A binder for this site on the DUF2511 domain-containing protein from Enterobacterales faces a mixed chemical problem. Nonpolar side chains on the target's strands lie among acidic and basic ones, so covering the greasy surface also means accommodating the charges around it. The structures and binding effects described here are all computed, and none has been measured.

The target sequence is: MKKLILLALTLSFCGTALAKENSEAVFKRDFSDEWPLSFDRAVLTCVPGNGVFVINPMSEIKYPINGIAQGLAKSGRVKAGDLNSVWLDDPDYPGTKKSIGVLLDKGLELCD

The starting design, a 79-residue minibinder, is: SLSKKIIEFLFDYVKKRKKISFEDALKEFSEIFGVKPDFEIEILFKKLLLLIMVLVKEEDNYEEAEEVVKKIEEKIKKQ

The predicted pose of the binder on its target:
């Protein structure tokens, strides 16, 4: 009992940054041939919980690019479009898509 | 108009930053203009943020917010 009370008293209130939705504009021209989307202007965003979306700013449609974002979309917590509809085919490997990894890596850097 | 105030604020805010927190931007706008955000303001603010992030960063040479305001106000009127 005494040790539990001391433990509770030593729990510091850690100043934590609130989880935030952070965004950055990205452009096809900056990615050379690695750009994987059919539109050439986008906004990357990381929502709280580390869901990464890419947004077409003209349509306002969010596309999930990682598993967490896909889960948010599937649960209806975030309204999202079908990534496959805007995800370019890989000409070097027929039947596959261009790697989304270059956008995912950059989007994860936005996460708190 | 409220839209014009939001656009002028966001132009300067986005121009100075690579990474944009929606919550921080909305909070700063609200404090500067004495506005209590409701659902409609948050929706408008987020729509304008998306457009301005692209417009400002794509050209990187917009000299005056007035030009950006005109383009965006025309687009918003069609909503």
């Amino acid at each position: 009992m005494k040790k539990l009370i001391l433990l509770a008293l030593t729990l510091s209130f850690c100043g934590t940054a609130l989880a935030k939705e952070n965004s950055e504009a990205v452009f096809k021209r900056d990615f050379s041939d690695e750009w994987p989307l059919s539109f050439d202007r986008a906004v990357l965003t990381c929502v709280p919980g580390n869901g990464v979306f890419v947004i077409n700013p003209m349509s306002e449609i969010k596309y999930p690019i990682n598993g967490i974002a896909q889960g948010l979309a599937k649960s209806g917590r975030v309204k999202a479009g079908d990534l496959n509809s805007v995800w370019l085919d890989d000409p070097d490997y027929p039947g596959t898509k261009k790697s989304i990894g270059v956008l995912l890596d950059k989007g994860l850097e936005l996460c708190d | 108009s409220l839209s014009k105030k939001i656009i002028e604020f966001l132009f300067d805010y986005v121009k100075k930053r690579k990474k944009i927190s929606f919550e921080d931007a909305l909070k700063e706008f609200s404090e500067i203009f004495g506005v209590k955000p409701d659902f409609e303001i948050e929706i408008l603010f987020k729509k304008l943020l998306l457009l301005i992030m692209v417009l400002v960063k794509e050209e990187d040479n917009y000299e005056e917010a007035e030009e950006v305001v005109k383009k965006i106000e025309e687009k918003i009127k069609k909503q």

At the outset, the binder's third helix lays Leu50, Met53 and Val54 across a target patch that includes Phe27, Val43, Ile55 and Pro57. Binder residues 20 and 22 form backbone hydrogen bonds with target Ser23 and Glu21. Each round makes substitutions in the best binder so far, called the reference.

## Round 1: positions 20 and 46

Ile20 to Val changes a loop residue whose backbone pairs with target Ser23. Lys46 to Tyr, in helix 3, replaces a lysine that forms a salt bridge with target Glu21 but sits near target Lys62. Predicted binding is stronger, and the pair enters the reference. Val20 keeps the backbone bond, while Tyr46 rests lightly against target Glu21, Ile55, Glu60 and Lys62. Binder Lys47 gains a hydrogen bond to the target's Met58 backbone, and binder Asp60 a salt bridge to target Arg41. Relief of charge repulsion may contribute, though this round cannot separate the substitutions.

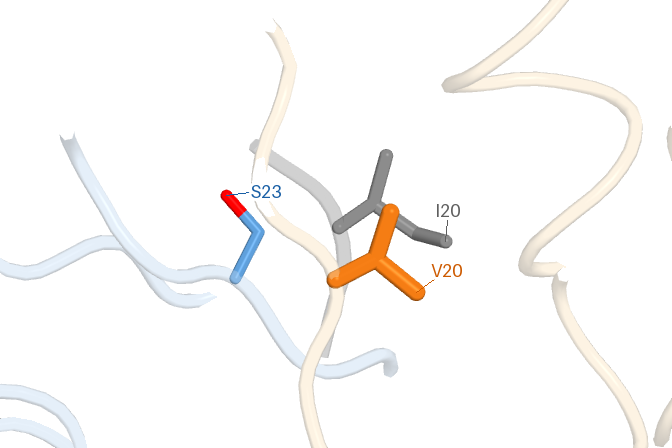
Ile20 to Val beside target Ser23, with the old side chain gray, the new one orange and target residues blue. The close-ups each come from a single predicted structure, whose polar contacts are dashed; only those that persist from model to model count as bonds in the text.

## Round 2: positions 56 and 64

Val56 to Ala shortens a helix 3 residue with no persistent target contact, and Glu64 to Pro replaces a helix 4 residue that grazes target Met58. The modelled interface deteriorates. Neither new residue holds a contact, the binder shifts, and the links just gained by its Lys47 and Asp60 disappear. Either substitution could be responsible.

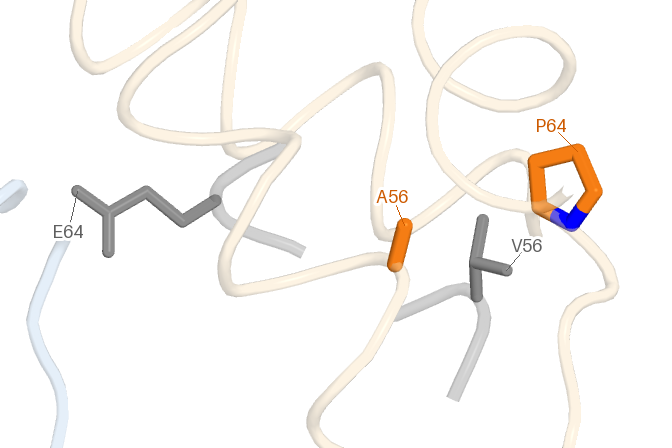
Val56 to Ala and Glu64 to Pro, with the old binder superposed on the new pose.

## Round 3: position 62

Tyr62 to Met alters a helix 4 residue that makes no lasting contact with the target. Predicted binding is much weaker. Methionine makes none either, yet the same links from binder Lys47 and Asp60 go. Direct contacts do not explain this; perhaps the ring supports the binder's own fold.

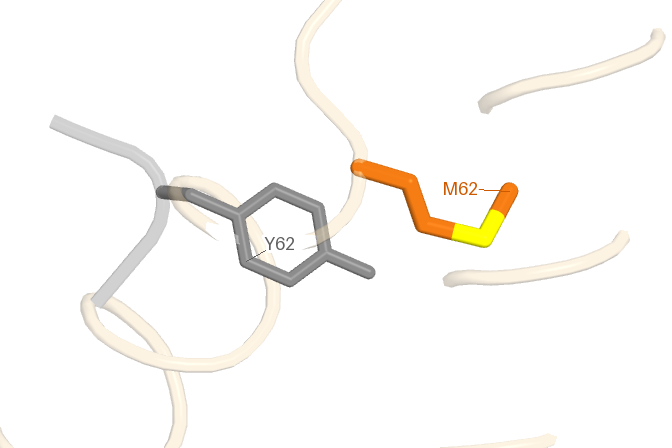
Tyr62 to Met, with the old binder superposed on the new pose.

## Round 4: position 64

Glu64 to Pro now comes alone, again replacing the residue that brushes target Met58. The calculation disfavors it. That touch is lost, as are the same Lys47 and Asp60 links, so the proline suffices for a setback without Ala56. Lacking a backbone NH, it may disturb helix 4.

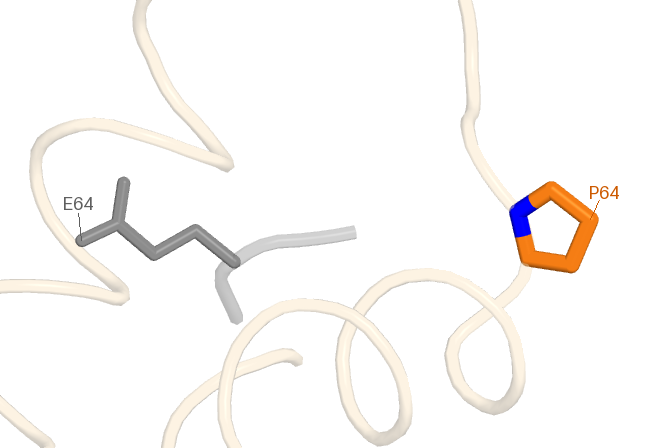
Glu64 to Pro, with the old binder superposed on the new pose.

## Round 5: position 46

Tyr46 to Lys restores the original residue in place of the ring lying near target Glu21, Ile55, Glu60 and Lys62. Predicted binding is weaker. The lysine again approaches target Lys62, without recovering its salt bridge. Since binder Val20 stays, this isolates a benefit from the tyrosine, plausibly because it avoids pairing positive charges.

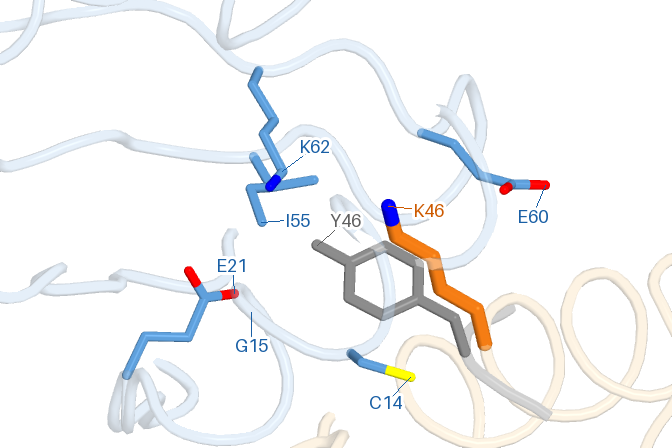
Tyr46 to Lys among target residues including Glu21, Ile55, Glu60 and Lys62.

## Round 6: position 58

Glu58 to Ile changes a residue in the loop after helix 3 that leans on target Phe27. The modelled interface deteriorates sharply, and no reliable binding arrangement emerges. With target Arg29 and Arg41 nearby, a branched hydrocarbon is probably a poor replacement for a flexible acid.

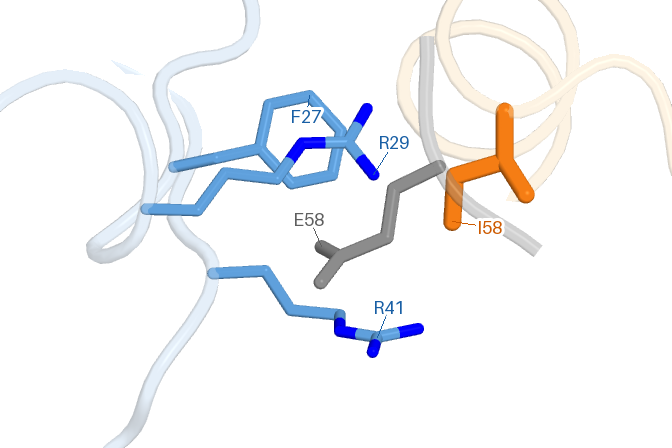
Glu58 to Ile with target Phe27, Arg29 and Arg41.

## Round 7: positions 21 and 22

Ser21 to Asp replaces a loop residue skimming target Glu21 and Asn22, while Phe22 to Met changes a helix 2 residue just touching that same glutamate. The pair is disfavored by the calculation. Asp21 settles against target Lys20, and Met22 grazes target Glu21 and Ser23. These contacts offer no clear explanation.

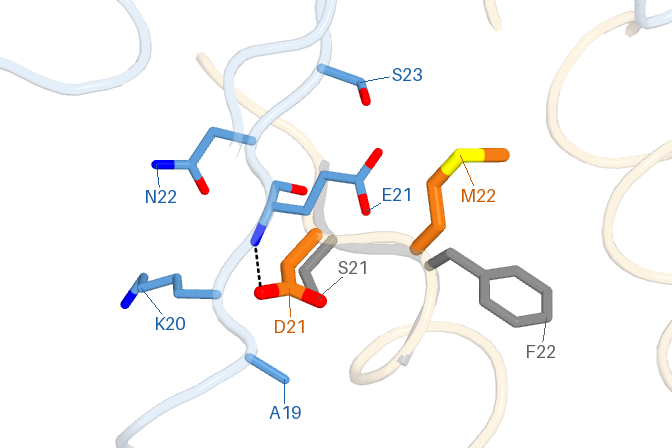
Ser21 to Asp and Phe22 to Met beside target Ala19 through Ser23, with the old binder superposed on the new pose.

## Round 8: positions 43 and 59

Ile43 to Thr, in helix 3, and Glu59 to Gln, in the following loop, change residues without a stable target contact. Predicted binding is far weaker. Both replacements also stay clear of the target, leaving the cause, and each one's share, unresolved.

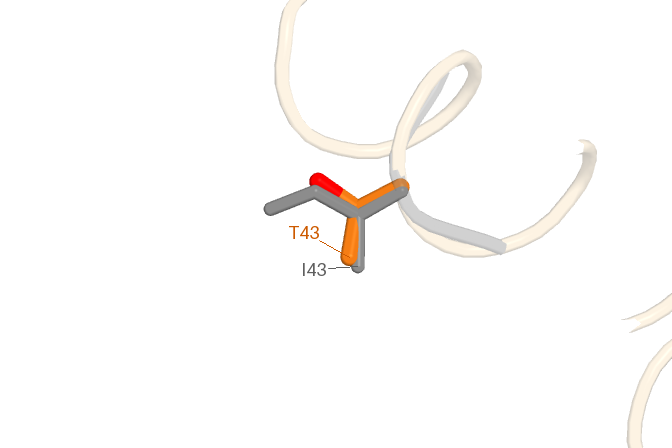
Ile43 to Thr, with the old binder superposed on the new pose.

## Round 9: positions 46 and 60

Tyr46 to Phe removes the hydroxyl from the ring near target Glu21, and Asp60 to Pro removes the loop acid paired with target Arg41. The modelled interface deteriorates. Phe46 still brushes target Ile55, Glu60 and Lys62 but no longer Glu21, and Pro60 holds no contact. Either lost polar group could account for the decline.

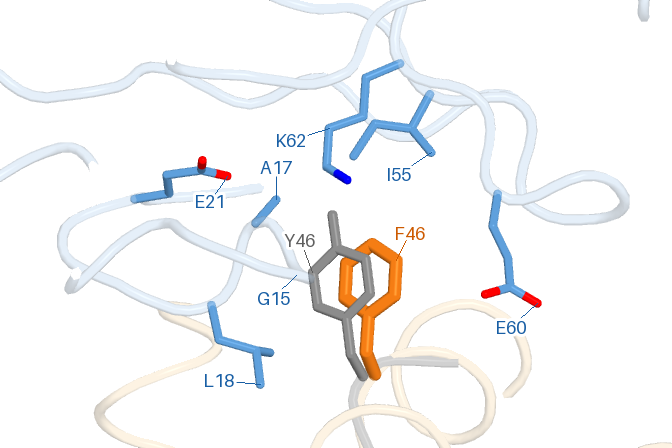
Tyr46 to Phe among target residues including Glu21, Ile55, Glu60 and Lys62.

## Round 10: position 47

Lys47 to Met replaces a helix 3 lysine that hydrogen-bonds to the target backbone at Pro57 and Met58, lies along target Glu60 and forms a salt bridge with it. The calculation strongly disfavors this. Methionine preserves the packing but none of the polar bonds, and binder Asp60 loses target Arg41. The similar chain lengths point to the charged amino group as what matters.

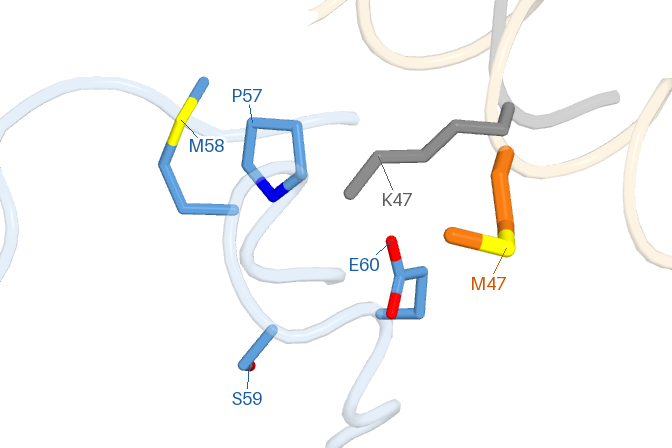
Lys47 to Met beside target Pro57, Met58, Ser59 and Glu60.

## Round 11: positions 58 and 61

Glu58 to Asp shortens the acid resting on target Phe27, and Asn61 to Leu changes a loop residue with no regular target partner. Predicted binding is weaker. Asp58 leaves Phe27 and only grazes target Arg29, although Leu61 meets target Arg41 and Met58. Glutamate's reach may matter as well as its charge, but the leucine could also be at fault.

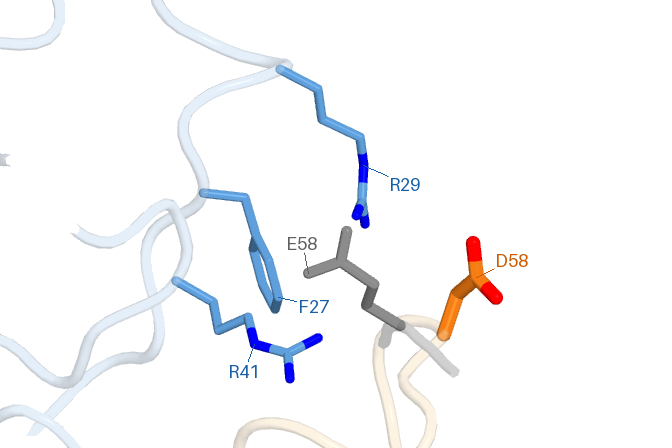
Glu58 to Asp with target Phe27, Arg29 and Arg41.

## Round 12: positions 50 and 60

Leu50 to Asp changes the helix 3 residue seated on target Val43, Ile55 and Pro57, while Asp60 to Glu lengthens the partner of target Arg41. The modelled interface deteriorates severely, with no trustworthy placement of the binder. Burying a carboxylate against nonpolar groups is the likelier cause, though the substitutions are not separated.

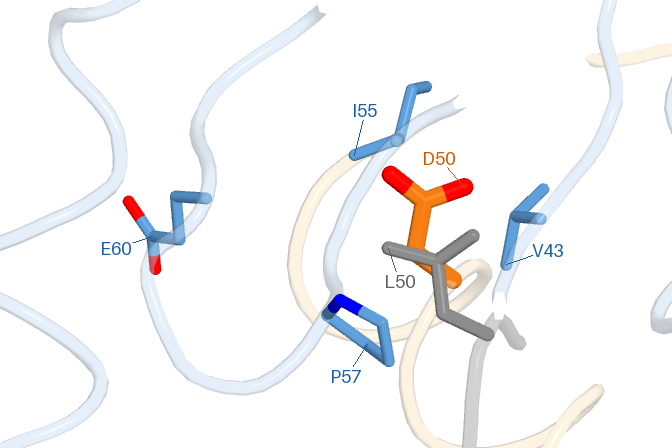
Leu50 to Asp with target Val43, Ile55, Pro57 and Glu60.

## Round 13: position 50

Leu50 to Glu, on its own, puts a longer acid at the position covering target Val43, Ile55 and Pro57. Predicted binding is weaker. Glutamate only skims those residues and target Glu60, and binder Lys47 loses its bond to the target's Met58 backbone. Both acids tried here fit the inference that this patch prefers a hydrocarbon.

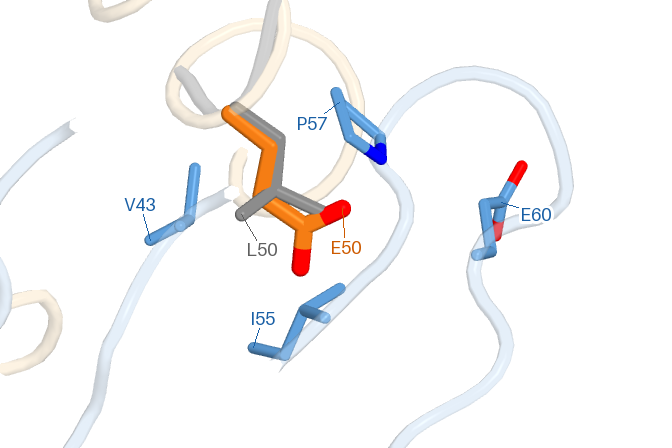
Leu50 to Glu with target Val43, Ile55, Pro57 and Glu60.

## Round 14: positions 59 and 63

Glu59 to Pro, in the loop, and Glu63 to Ser, in helix 4, replace acids that have no sustained target contact. The modelled interface improves, and both join the reference. Neither new residue engages the target, so any explanation is indirect. Proline might stiffen the loop between binder Glu58 and Asp60, or the reduced negative charge might help.

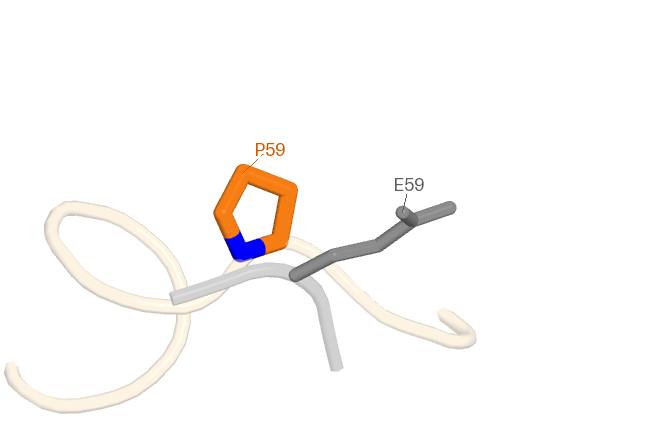
Glu59 to Pro, with no target residue close enough to be drawn.

## Round 15: positions 43 and 53

Ile43 to Met changes a residue now grazing target Glu60, and Met53 to Phe changes one packed against target Ser23, Glu24 and Val43, both in helix 3. The pair is heavily disfavored by the calculation. Met43 holds no contact, and Phe53 keeps Ser23 and Val43 but loses Glu24, which binder Lys57 picks up. A rigid ring may fit less well than methionine, although position 43 could contribute too.

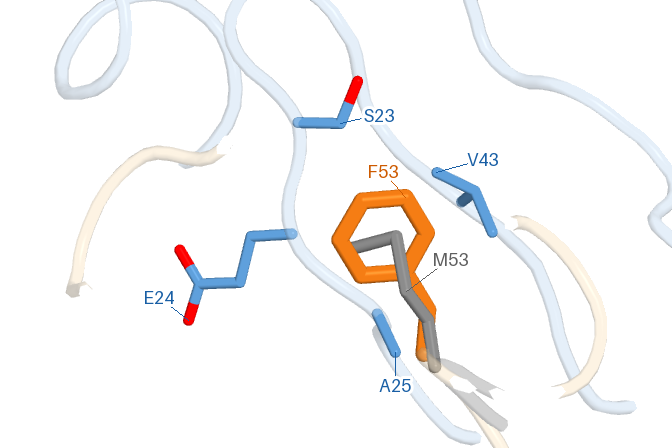
Met53 to Phe with target Ser23, Glu24, Ala25 and Val43.

## Round 16: positions 46 and 64

Tyr46 to Ala removes the ring bordering target Glu21, Ile55, Glu60 and Lys62, and Glu64 to Ile replaces the acid brushing target Met58. Predicted binding is much weaker, and the calculation finds no dependable arrangement. Alanine may leave a gap, and isoleucine may unsettle helix 4; their effects cannot be told apart.

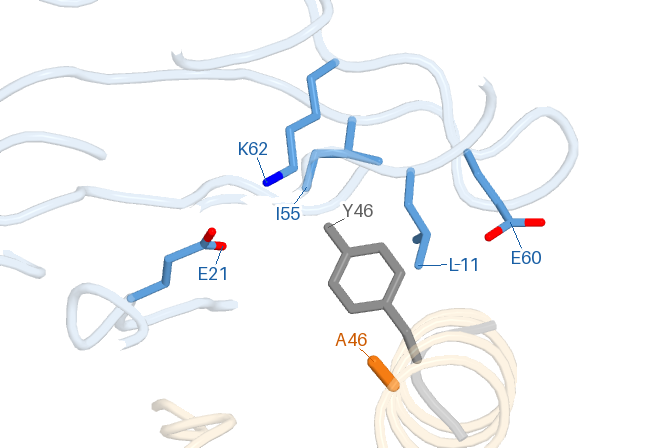
Tyr46 to Ala near target Leu11, Glu21, Ile55, Glu60 and Lys62, with the variant superposed on the earlier pose.

## Round 17: position 43

Ile43 to Lys puts a positive charge where the isoleucine just reaches target Glu60. The calculation favors it, and it enters the reference. Lys43 forms no persistent contact, so the gain has no direct explanation. Longer-range attraction to that glutamate is possible, and would be unavailable to the threonine and methionine tried earlier.

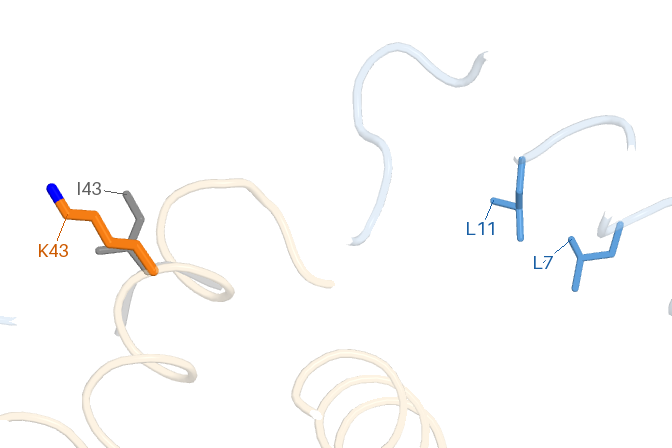
Ile43 to Lys with target Leu7 and Leu11.

## Round 18: positions 38 and 42

Asp38 to Ser, in a loop, and Glu42 to Gln, in helix 3, neutralize acids that have no lasting target contact. Predicted binding is essentially unchanged, and the reference stays. The replacements also keep off the target, suggesting that shedding negative charge is not enough in itself.

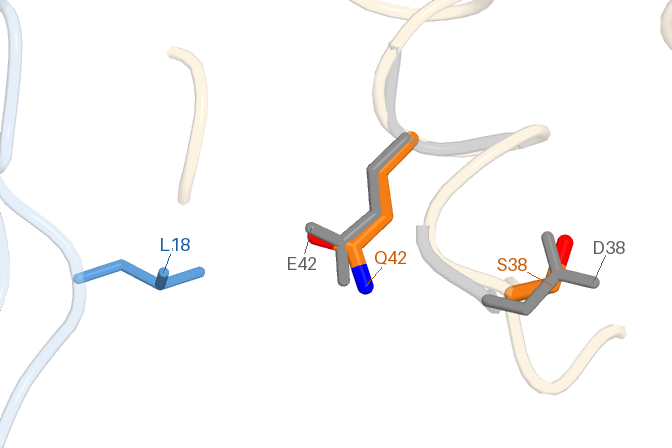
Asp38 to Ser and Glu42 to Gln with target Leu18, the old binder superposed on the new pose.

## What this target asks of a binder

The best design comes from round 17 and carries Val20, Lys43, Tyr46, Pro59 and Ser63. Its predicted binding is much stronger than that of the start, and its interface is modelled with confidence.

Its sequence is: SLSKKIIEFLFDYVKKRKKVSFEDALKEFSEIFGVKPDFEIEKLFYKLLLLIMVLVKEPDNYSEAEEVVKKIEEKIKKQ

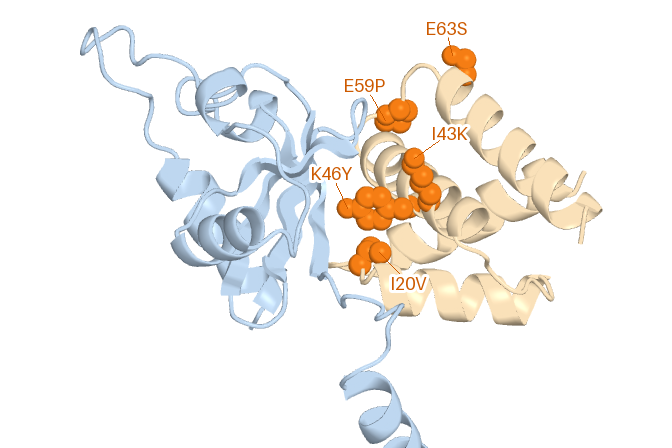
The final complex, with the target pale blue, the binder pale orange and side chains that differ from the start as orange spheres.

The predictions favor a nonpolar center on helix 3. Leu50 covers target Val43, Ile55 and Pro57, flanked by the binder's flexible Met53 and by Val54, which was never varied. At one edge, binder residues 20 and 22 pair with the target through their backbones.

Around that center, the calculation prefers well-placed polar groups. Binder position 47 needs lysine's amino group for target Glu60 and the neighboring backbone. Position 46 suits tyrosine, which in the final model hydrogen-bonds to target Glu21. Position 58 suits a long acid, which ends up lying on target Phe27 and bridging to Arg29 and Arg41, with binder Asp60 also engaging Arg41.

The predictions argue against acid at binder position 50, lysine at 46, methionine at 47, isoleucine at 58 and proline at 64. They also favor keeping Tyr62, Lys43 and the Pro59 and Ser63 pair, none of which holds a steady contact with the target.